A nanobody against a helical surface of a CHAD domain

A histidine, able both to hydrogen-bond and to offer a flat ring for packing, sits among the helices of the binding site on a CHAD domain-containing protein from Geobacteraceae. The binder is a nanobody (VHH). All structures and statements about binding here come from computation, not from experiment.

Target sequence: MKQEDVLHSDVINYFSTEFTALEERLKSGRLEDYRERVLVSRKIAEAVHLLSPYVRSDPRARHLVRNAEALKKELLSVRALIARQLLQKDKQSLLQAILTRKKVRRSDDLAG

Starting nanobody: QLQLVESGGGLVQAGGSLRLSCTASGRTGNMGWFRQGPGKEREFVALIGGFGGPAYYADSVKGRFTISRDNAKNTLYLQMNSLKSEDTAVYYCAASLSGFNFNESRYYWGKGTRVTVSS

Here is the predicted structure of the unmutated complex.
Amino acid sequence: MKQEDVLHSDVINYFSTEFTALEERLKSGRLEDYRERVLVSRKIAEAVHLLSPYVRSDPRARHLVRNAEALKKELLSVRALIARQLLQKDKQSLLQAILTRKKVRRSDDLAG
Amino acid sequence: QLQLVESGGGLVQAGGSLRLSCTASGRTGNMGWFRQGPGKEREFVALIGGFGGPAYYADSVKGRFTISRDNAKNTLYLQMNSLKSEDTAVYYCAASLSGFNFNESRYYWGKGTRVTVSS
């Protein structure tokens, strides 16, 4: 085994471990927050970029990259967009409640 | 313990089509199909990554077979077109728990479903 092959295996194994952890979080329902899904999807994109030099020569890197792109797409899927819209609706409802309460409480001034 | 149940096997004429299904008892990583013909060793047919990820095919089935999955139903499919007598085999569903863990050496296996292609 050439030294170059050993170094590629270390990089491959590192991202194998990282993606496995993300996969477990998603499967266990510990990655449902929209903002966190966006941040994780950005981390996946960075990892894919770092794996790109190995994709041509290593089938494991190709599989990691392709499967990671699918995971990223799942994180940002229609279900994630629907959850974001529901959260936005809840924030708007909360904002309306705050404005109504601030209007009532403006006689007592609560700015700040 | 992950359990896999195949269905859809049967008798079909050469040139015909058949669709295999495999339902998993839980969420999976990679899923795939292997087959064992009469007097032969088990051989790779197709594999698909999680989340509708990449698909891989043995050269002998490329262009004729399509692997797909529906993660909401925990179900794997194999669409087999342009069937040949050499496709006669018991087809086994296989799955790993992770789509990313290359140190995981264990695949879980179904009982198999028989496909017979007649002339």

Numbering runs sequentially along each chain and follows no antibody scheme. The histidine is the target's His63. At the start, nanobody residues 97 to 102 lie across two helical stretches of the target, one bearing Ser16, Thr20, Glu23 and Lys27, the other His63, Leu64 and Asn67. Nanobody residues 50 to 56 mostly meet the second. Each variant is built from and compared with the current lead, initially the starting design.

1. With serine in place of Tyr56 and asparagine in place of Phe100, the nanobody is predicted to bind more weakly. In the current lead, Tyr56 rests against and hydrogen-bonds to target His63, while Phe100 lies among target Phe19, Glu23, Leu64, Asn67, Ala68 and Leu71. Small polar groups probably cannot replace this aromatic packing, but the variant has no reliable pose, and neither swap can be blamed alone.

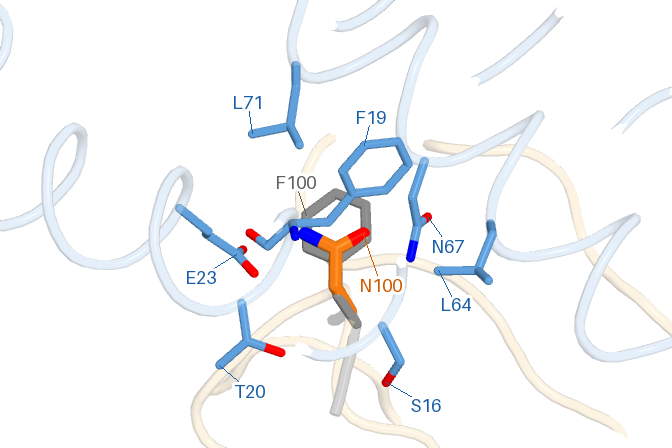
Asparagine in place of Phe100, with the old side chain gray, the new one orange, and target Ser16, Phe19, Glu23, Leu64 and Leu71 among the residues in blue. The close-ups each come from a single predicted structure, whose polar contacts are dashed; the discussion ignores those that don't recur across predictions.

2. Asparagine in place of Phe102 gives a variant predicted to bind more weakly. The phenylalanine touches target Ile12, Arg60, His63 and Leu64, and its backbone bonds to Ser16. The variant cannot be placed with confidence, though a short amide seems a poor partner for those isoleucine and leucine side chains.

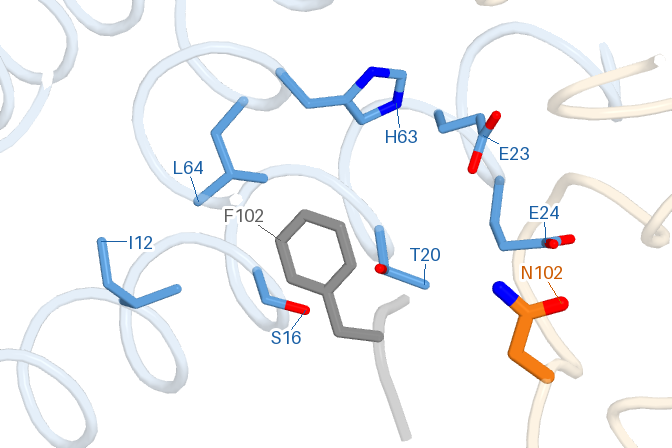
Asparagine in place of Phe102, laid onto the earlier pose near target Ile12, Ser16, His63 and Leu64.

3. A variant with asparagine in place of Gly99 is predicted to bind more tightly and becomes the current lead. The backbone keeps its hydrogen bonds to target Glu23, His63 and Asn67, and the new side chain adds another to Glu23. Pairing an amide with that carboxylate may outweigh losses elsewhere, including the backbone bond from nanobody Gly50 to target Asn67.

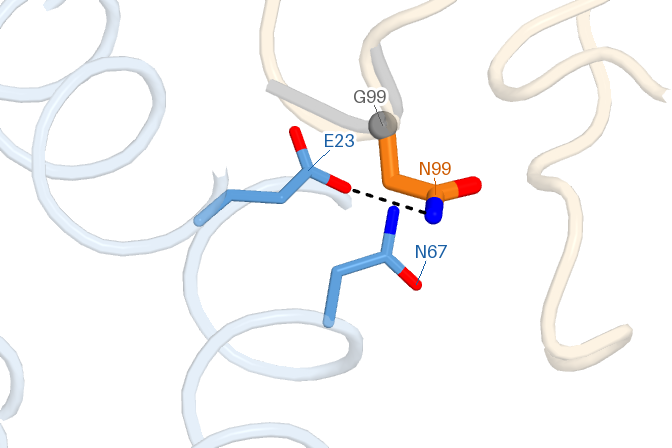
Asparagine in place of Gly99, with target Glu23 and Asn67.

4. Given leucine in place of Ile48 and proline in place of Phe102, the design is predicted to bind far more weakly. Ile48 only grazes target His63, whereas Phe102 covers the patch around target Ile12 and Leu64. Proline removes the aromatic ring and constrains the backbone, which could distort the loop, but no dependable pose emerges and the two effects are not separated.

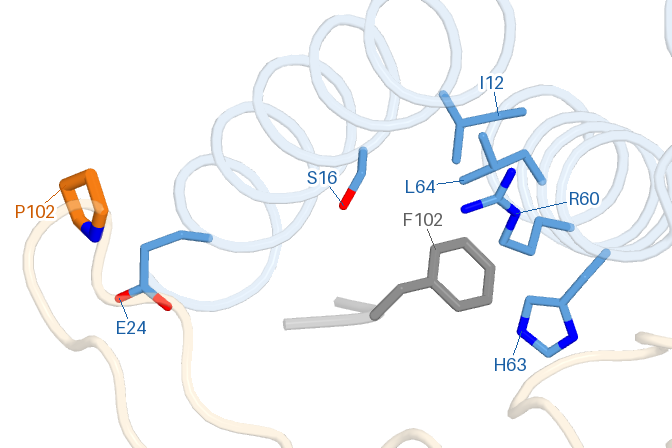
Proline in place of Phe102, overlaid on the earlier pose beside target Ile12, Arg60, His63 and Leu64.

5. With serine in place of Asn99, the nanobody is predicted to bind more weakly. Serine still hydrogen-bonds to target Glu23, but its backbone lets go of Asn67, and nanobody Tyr56 leaves target Pro59. Since other packing is gained, the contacts give no clear explanation. Asn99 stays.

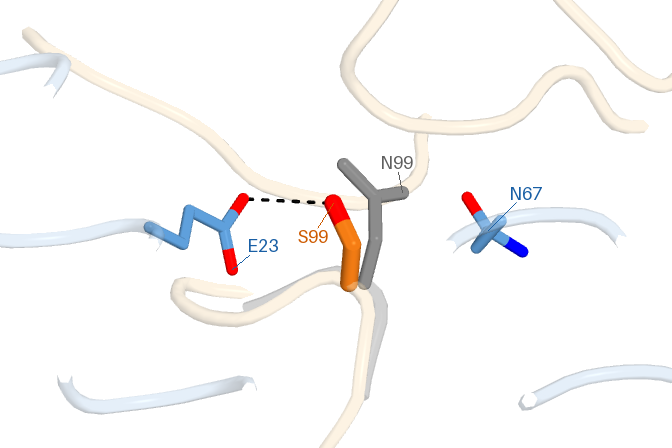
Serine in place of Asn99, with target Glu23 and Asn67.

6. Leucine in place of Ile48 and tryptophan in place of Phe100 yield a design predicted to bind far more weakly. Ile48 is peripheral, while Phe100 is closely surrounded by target residues, including Phe19, Leu64, Ala68 and Leu71. The larger indole may not fit, although this double swap gives no trustworthy pose to check.

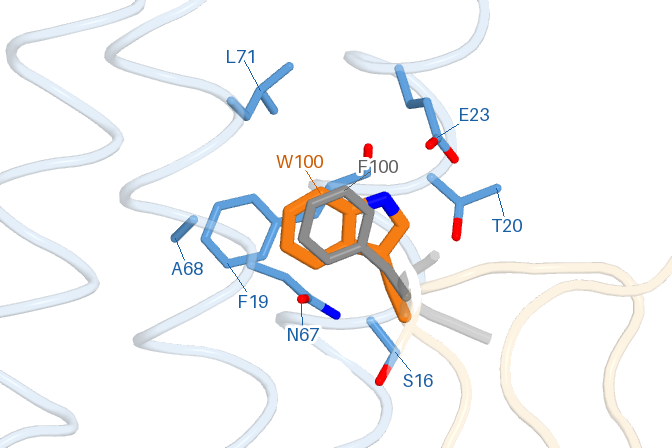
Tryptophan in place of Phe100, among target Phe19, Glu23, Ala68 and Leu71.

7. Carrying aspartate in place of Gly53 and glutamine in place of Pro54, the next variant is predicted to bind more tightly. Where glycine hardly reaches target Arg66, aspartate forms a salt bridge, and glutamine leans on the same arginine as proline does. The charge pair plausibly helps, even as the backbone of nanobody Asn99 releases target Asn67. Both swaps enter the current lead.

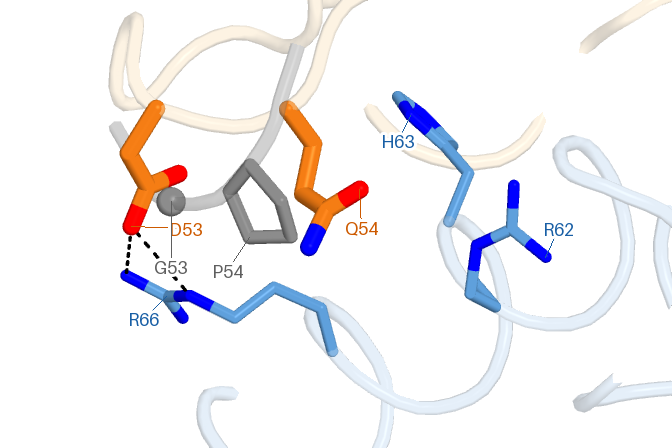
Aspartate in place of Gly53 and glutamine in place of Pro54, with target Arg62, His63 and Arg66.

8. When glycine returns in place of Asp53, the design is predicted to bind more weakly. The salt bridge to target Arg66 disappears, and contacts regained with target His63 and Asn67 evidently do not compensate. This single reversal isolates a contribution from Asp53, which is kept.

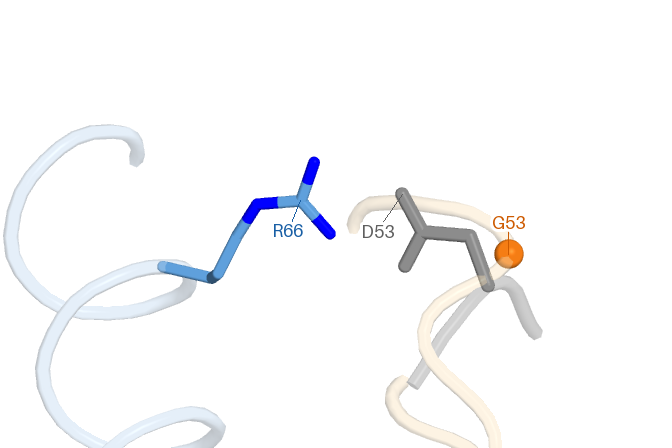
Glycine in place of Asp53, beside target Arg66.

9. The variant with leucine in place of Phe100 is predicted to bind more weakly. Leucine still meets target Phe19, Glu23 and Asn67 but no longer packs against Thr20, Leu64, Ala68 or Leu71. Hydrophobic character alone appears insufficient: the pocket seems to need the reach and breadth of the ring.

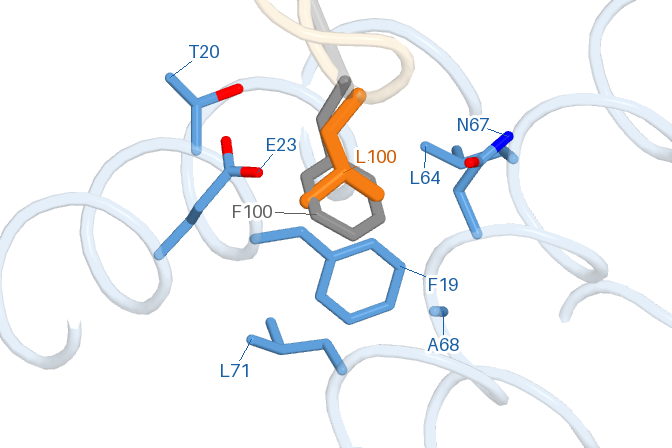
Leucine in place of Phe100, among target Phe19, Leu64, Ala68 and Leu71.

10. With serine in place of Gln54 and leucine in place of Phe102, the nanobody is predicted to bind more tightly, and both swaps are carried forward. Serine stays against target Arg66 and adds a hydrogen bond to His63. Leucine gives up target Ile12 and His63 but fits against Ser16, Arg60 and Leu64. Nanobody Leu47 and Tyr56 now close on the histidine, while Asp53 loses its salt bridge in this model. The new arrangement around target His63 may explain the gain.

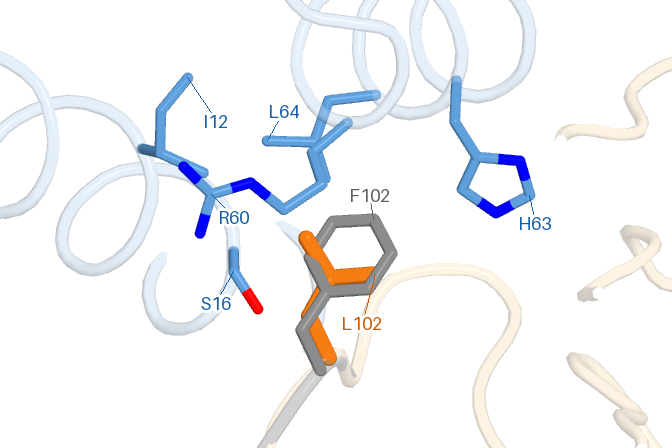
Leucine in place of Phe102, with target Ile12, Ser16, Arg60, His63 and Leu64.

11. Threonine in place of Asn101 produces a variant predicted to bind more weakly. The backbone bond to target Thr20 persists, and nanobody Arg106 gains a salt bridge to target Glu24, but nanobody Leu102 slips off target Leu64. Threonine branches next to the backbone and may nudge its neighbor out of position.

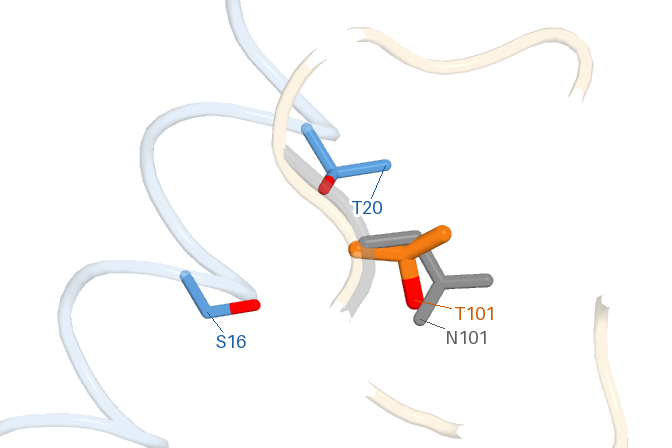
Threonine in place of Asn101, with target Ser16 and Thr20.

12. A design with asparagine in place of Ser98 and phenylalanine in place of Leu102 is predicted to bind more weakly. Asparagine retains serine's hydrogen bonds to target Thr20 and Glu23 and adds packing against both, while phenylalanine regains Ile12 and His63. Nanobody Leu47 loses touch with the histidine, but the contacts are richer overall and do not readily explain the result.

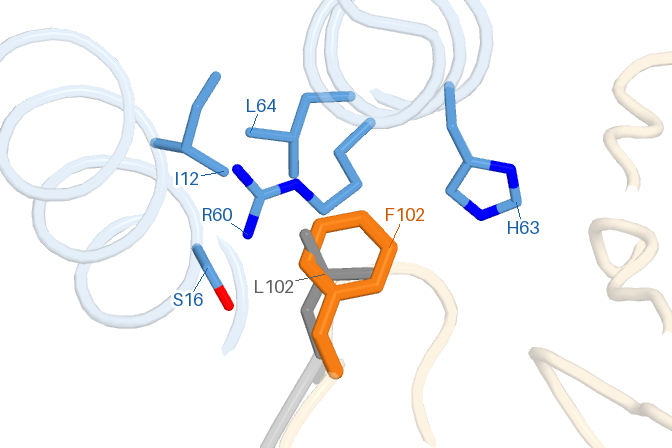
Phenylalanine in place of Leu102, with target Ile12, Ser16, Arg60, His63 and Leu64.

13. With aspartate in place of Phe51, the design is predicted to bind more tightly and takes over as the current lead. By this stage the phenylalanine merely brushes target Asn67, whereas aspartate forms a salt bridge with Arg66. An underused hydrophobic ring is apparently worth less here than a complementary charge.

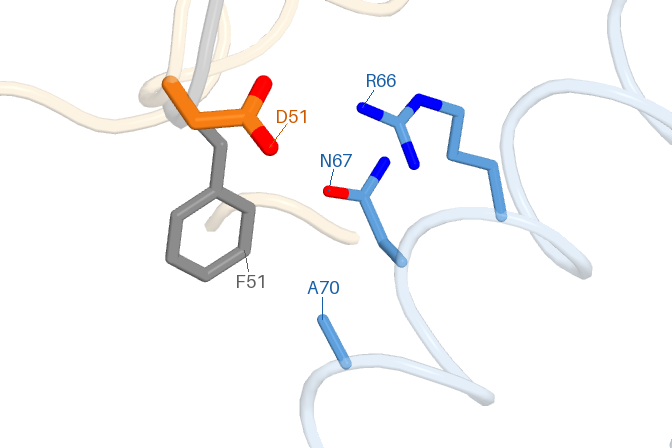
Aspartate in place of Phe51, near target Arg66, Asn67 and Ala70.

14. Serine in place of Phe100 and tyrosine in place of Leu102 make a nanobody predicted to bind far more weakly. Its pose is uncertain. Serine would presumably leave the pocket between target Phe19 and Leu71 mostly empty, and tyrosine might crowd the spot that leucine occupies by target Ser16, Arg60 and Leu64.

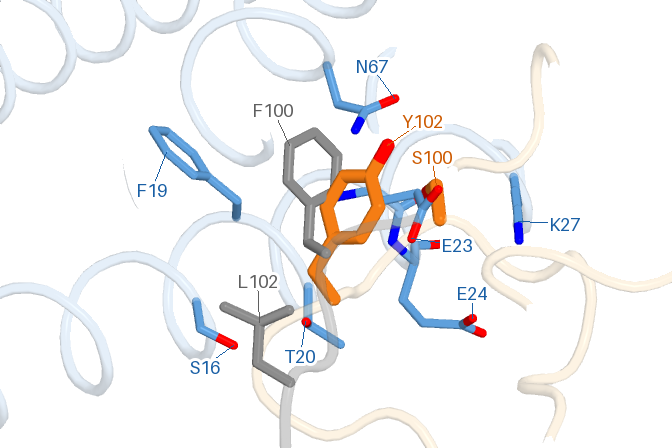
Serine in place of Phe100 and tyrosine in place of Leu102, laid onto the earlier pose near target Ser16, Phe19, Glu23 and Asn67.

15. Bearing tyrosine in place of both Asp53 and Phe100, the variant is predicted to bind far more weakly. In the current lead Asp53 again pairs with target Arg66, which Tyr53 scarcely touches. Tyr100 keeps most of the ring's contacts and hydrogen-bonds to the backbone of target Asn67, but loses Ala68. The missing charge pair and the cost of burying a hydroxyl could both contribute.

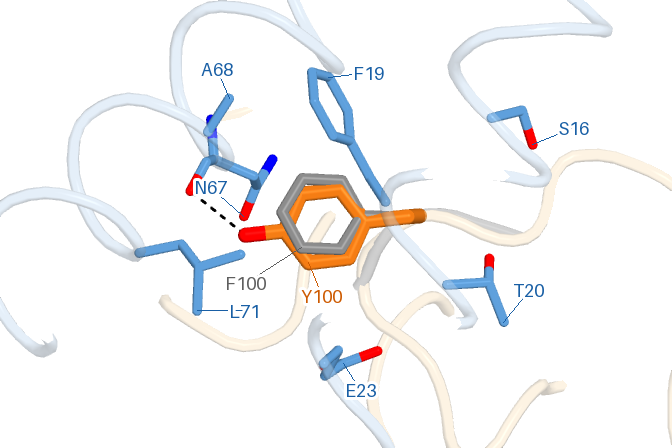
Tyrosine in place of Phe100, among target Phe19, Asn67, Ala68 and Leu71.

16. With phenylalanine in place of Leu97 and arginine in place of Phe100, the nanobody is predicted to bind far more weakly. Leu97 holds target Lys27 through its backbone, a bond that a bulkier side chain might disturb, and arginine would bring a charge into the largely nonpolar pocket that Phe100 fills. Without a credible pose, both explanations remain inferences.

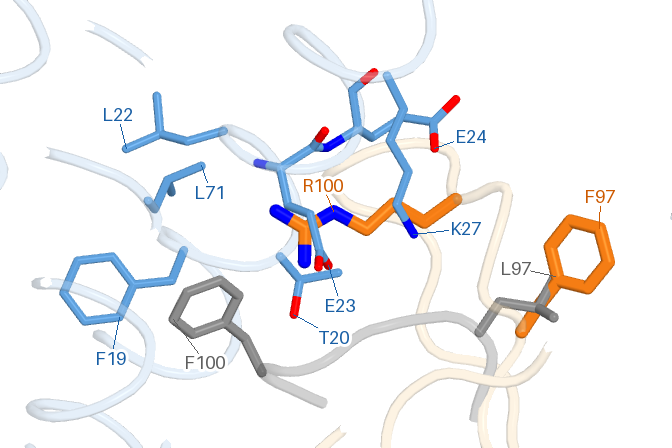
Phenylalanine in place of Leu97 and arginine in place of Phe100, overlaid on the earlier pose near target Phe19, Glu23, Lys27 and Leu71.

The best design overall is variant 13, which is predicted to bind far more tightly than the start and has a confidently modelled interface. It differs from the start by Asp51, Asp53, Ser54, Asn99 and Leu102.

Final nanobody: QLQLVESGGGLVQAGGSLRLSCTASGRTGNMGWFRQGPGKEREFVALIGGDGDSAYYADSVKGRFTISRDNAKNTLYLQMNSLKSEDTAVYYCAASLSNFNLNESRYYWGKGTRVTVSS

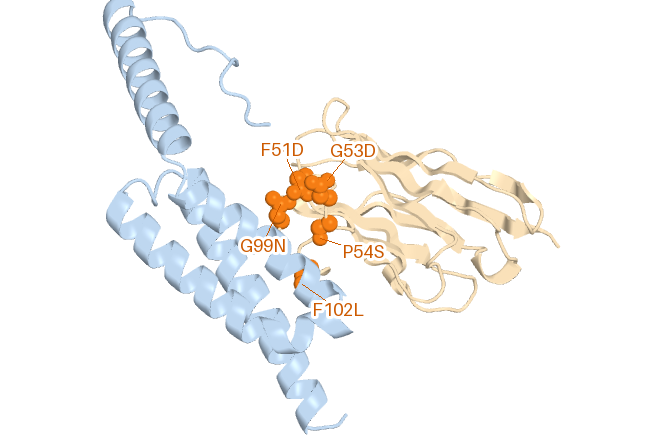
The whole final complex, with the target pale blue, the nanobody pale orange and the side chains that differ from the start as orange spheres.

The predictions favor a binder anchored by phenylalanine at position 100, in the pocket lined by target Phe19, Leu64, Ala68 and Leu71. Every variant that replaces it fares worse, although only leucine is tested alone. Around this anchor, the backbone of nanobody residues 97 to 102 hydrogen-bonds to target Ser16, Thr20, Glu23, Lys27 and His63. The favored side chains there are compact and polar at Ser98, Asn99 and Asn101, and hydrophobic at 102, where leucine does well in company with Ser54.

Beside this loop, the predictions favor carboxylates at nanobody positions 51 and 53 facing target Arg66. Target His63 takes hydrogen bonds from nanobody Asn30 and Ser54 and packing from Leu47 and Tyr56. The models argue against smaller, larger, polar or charged replacements at 100, asparagine or proline at 102, threonine at 101, and removal of the acid at 53.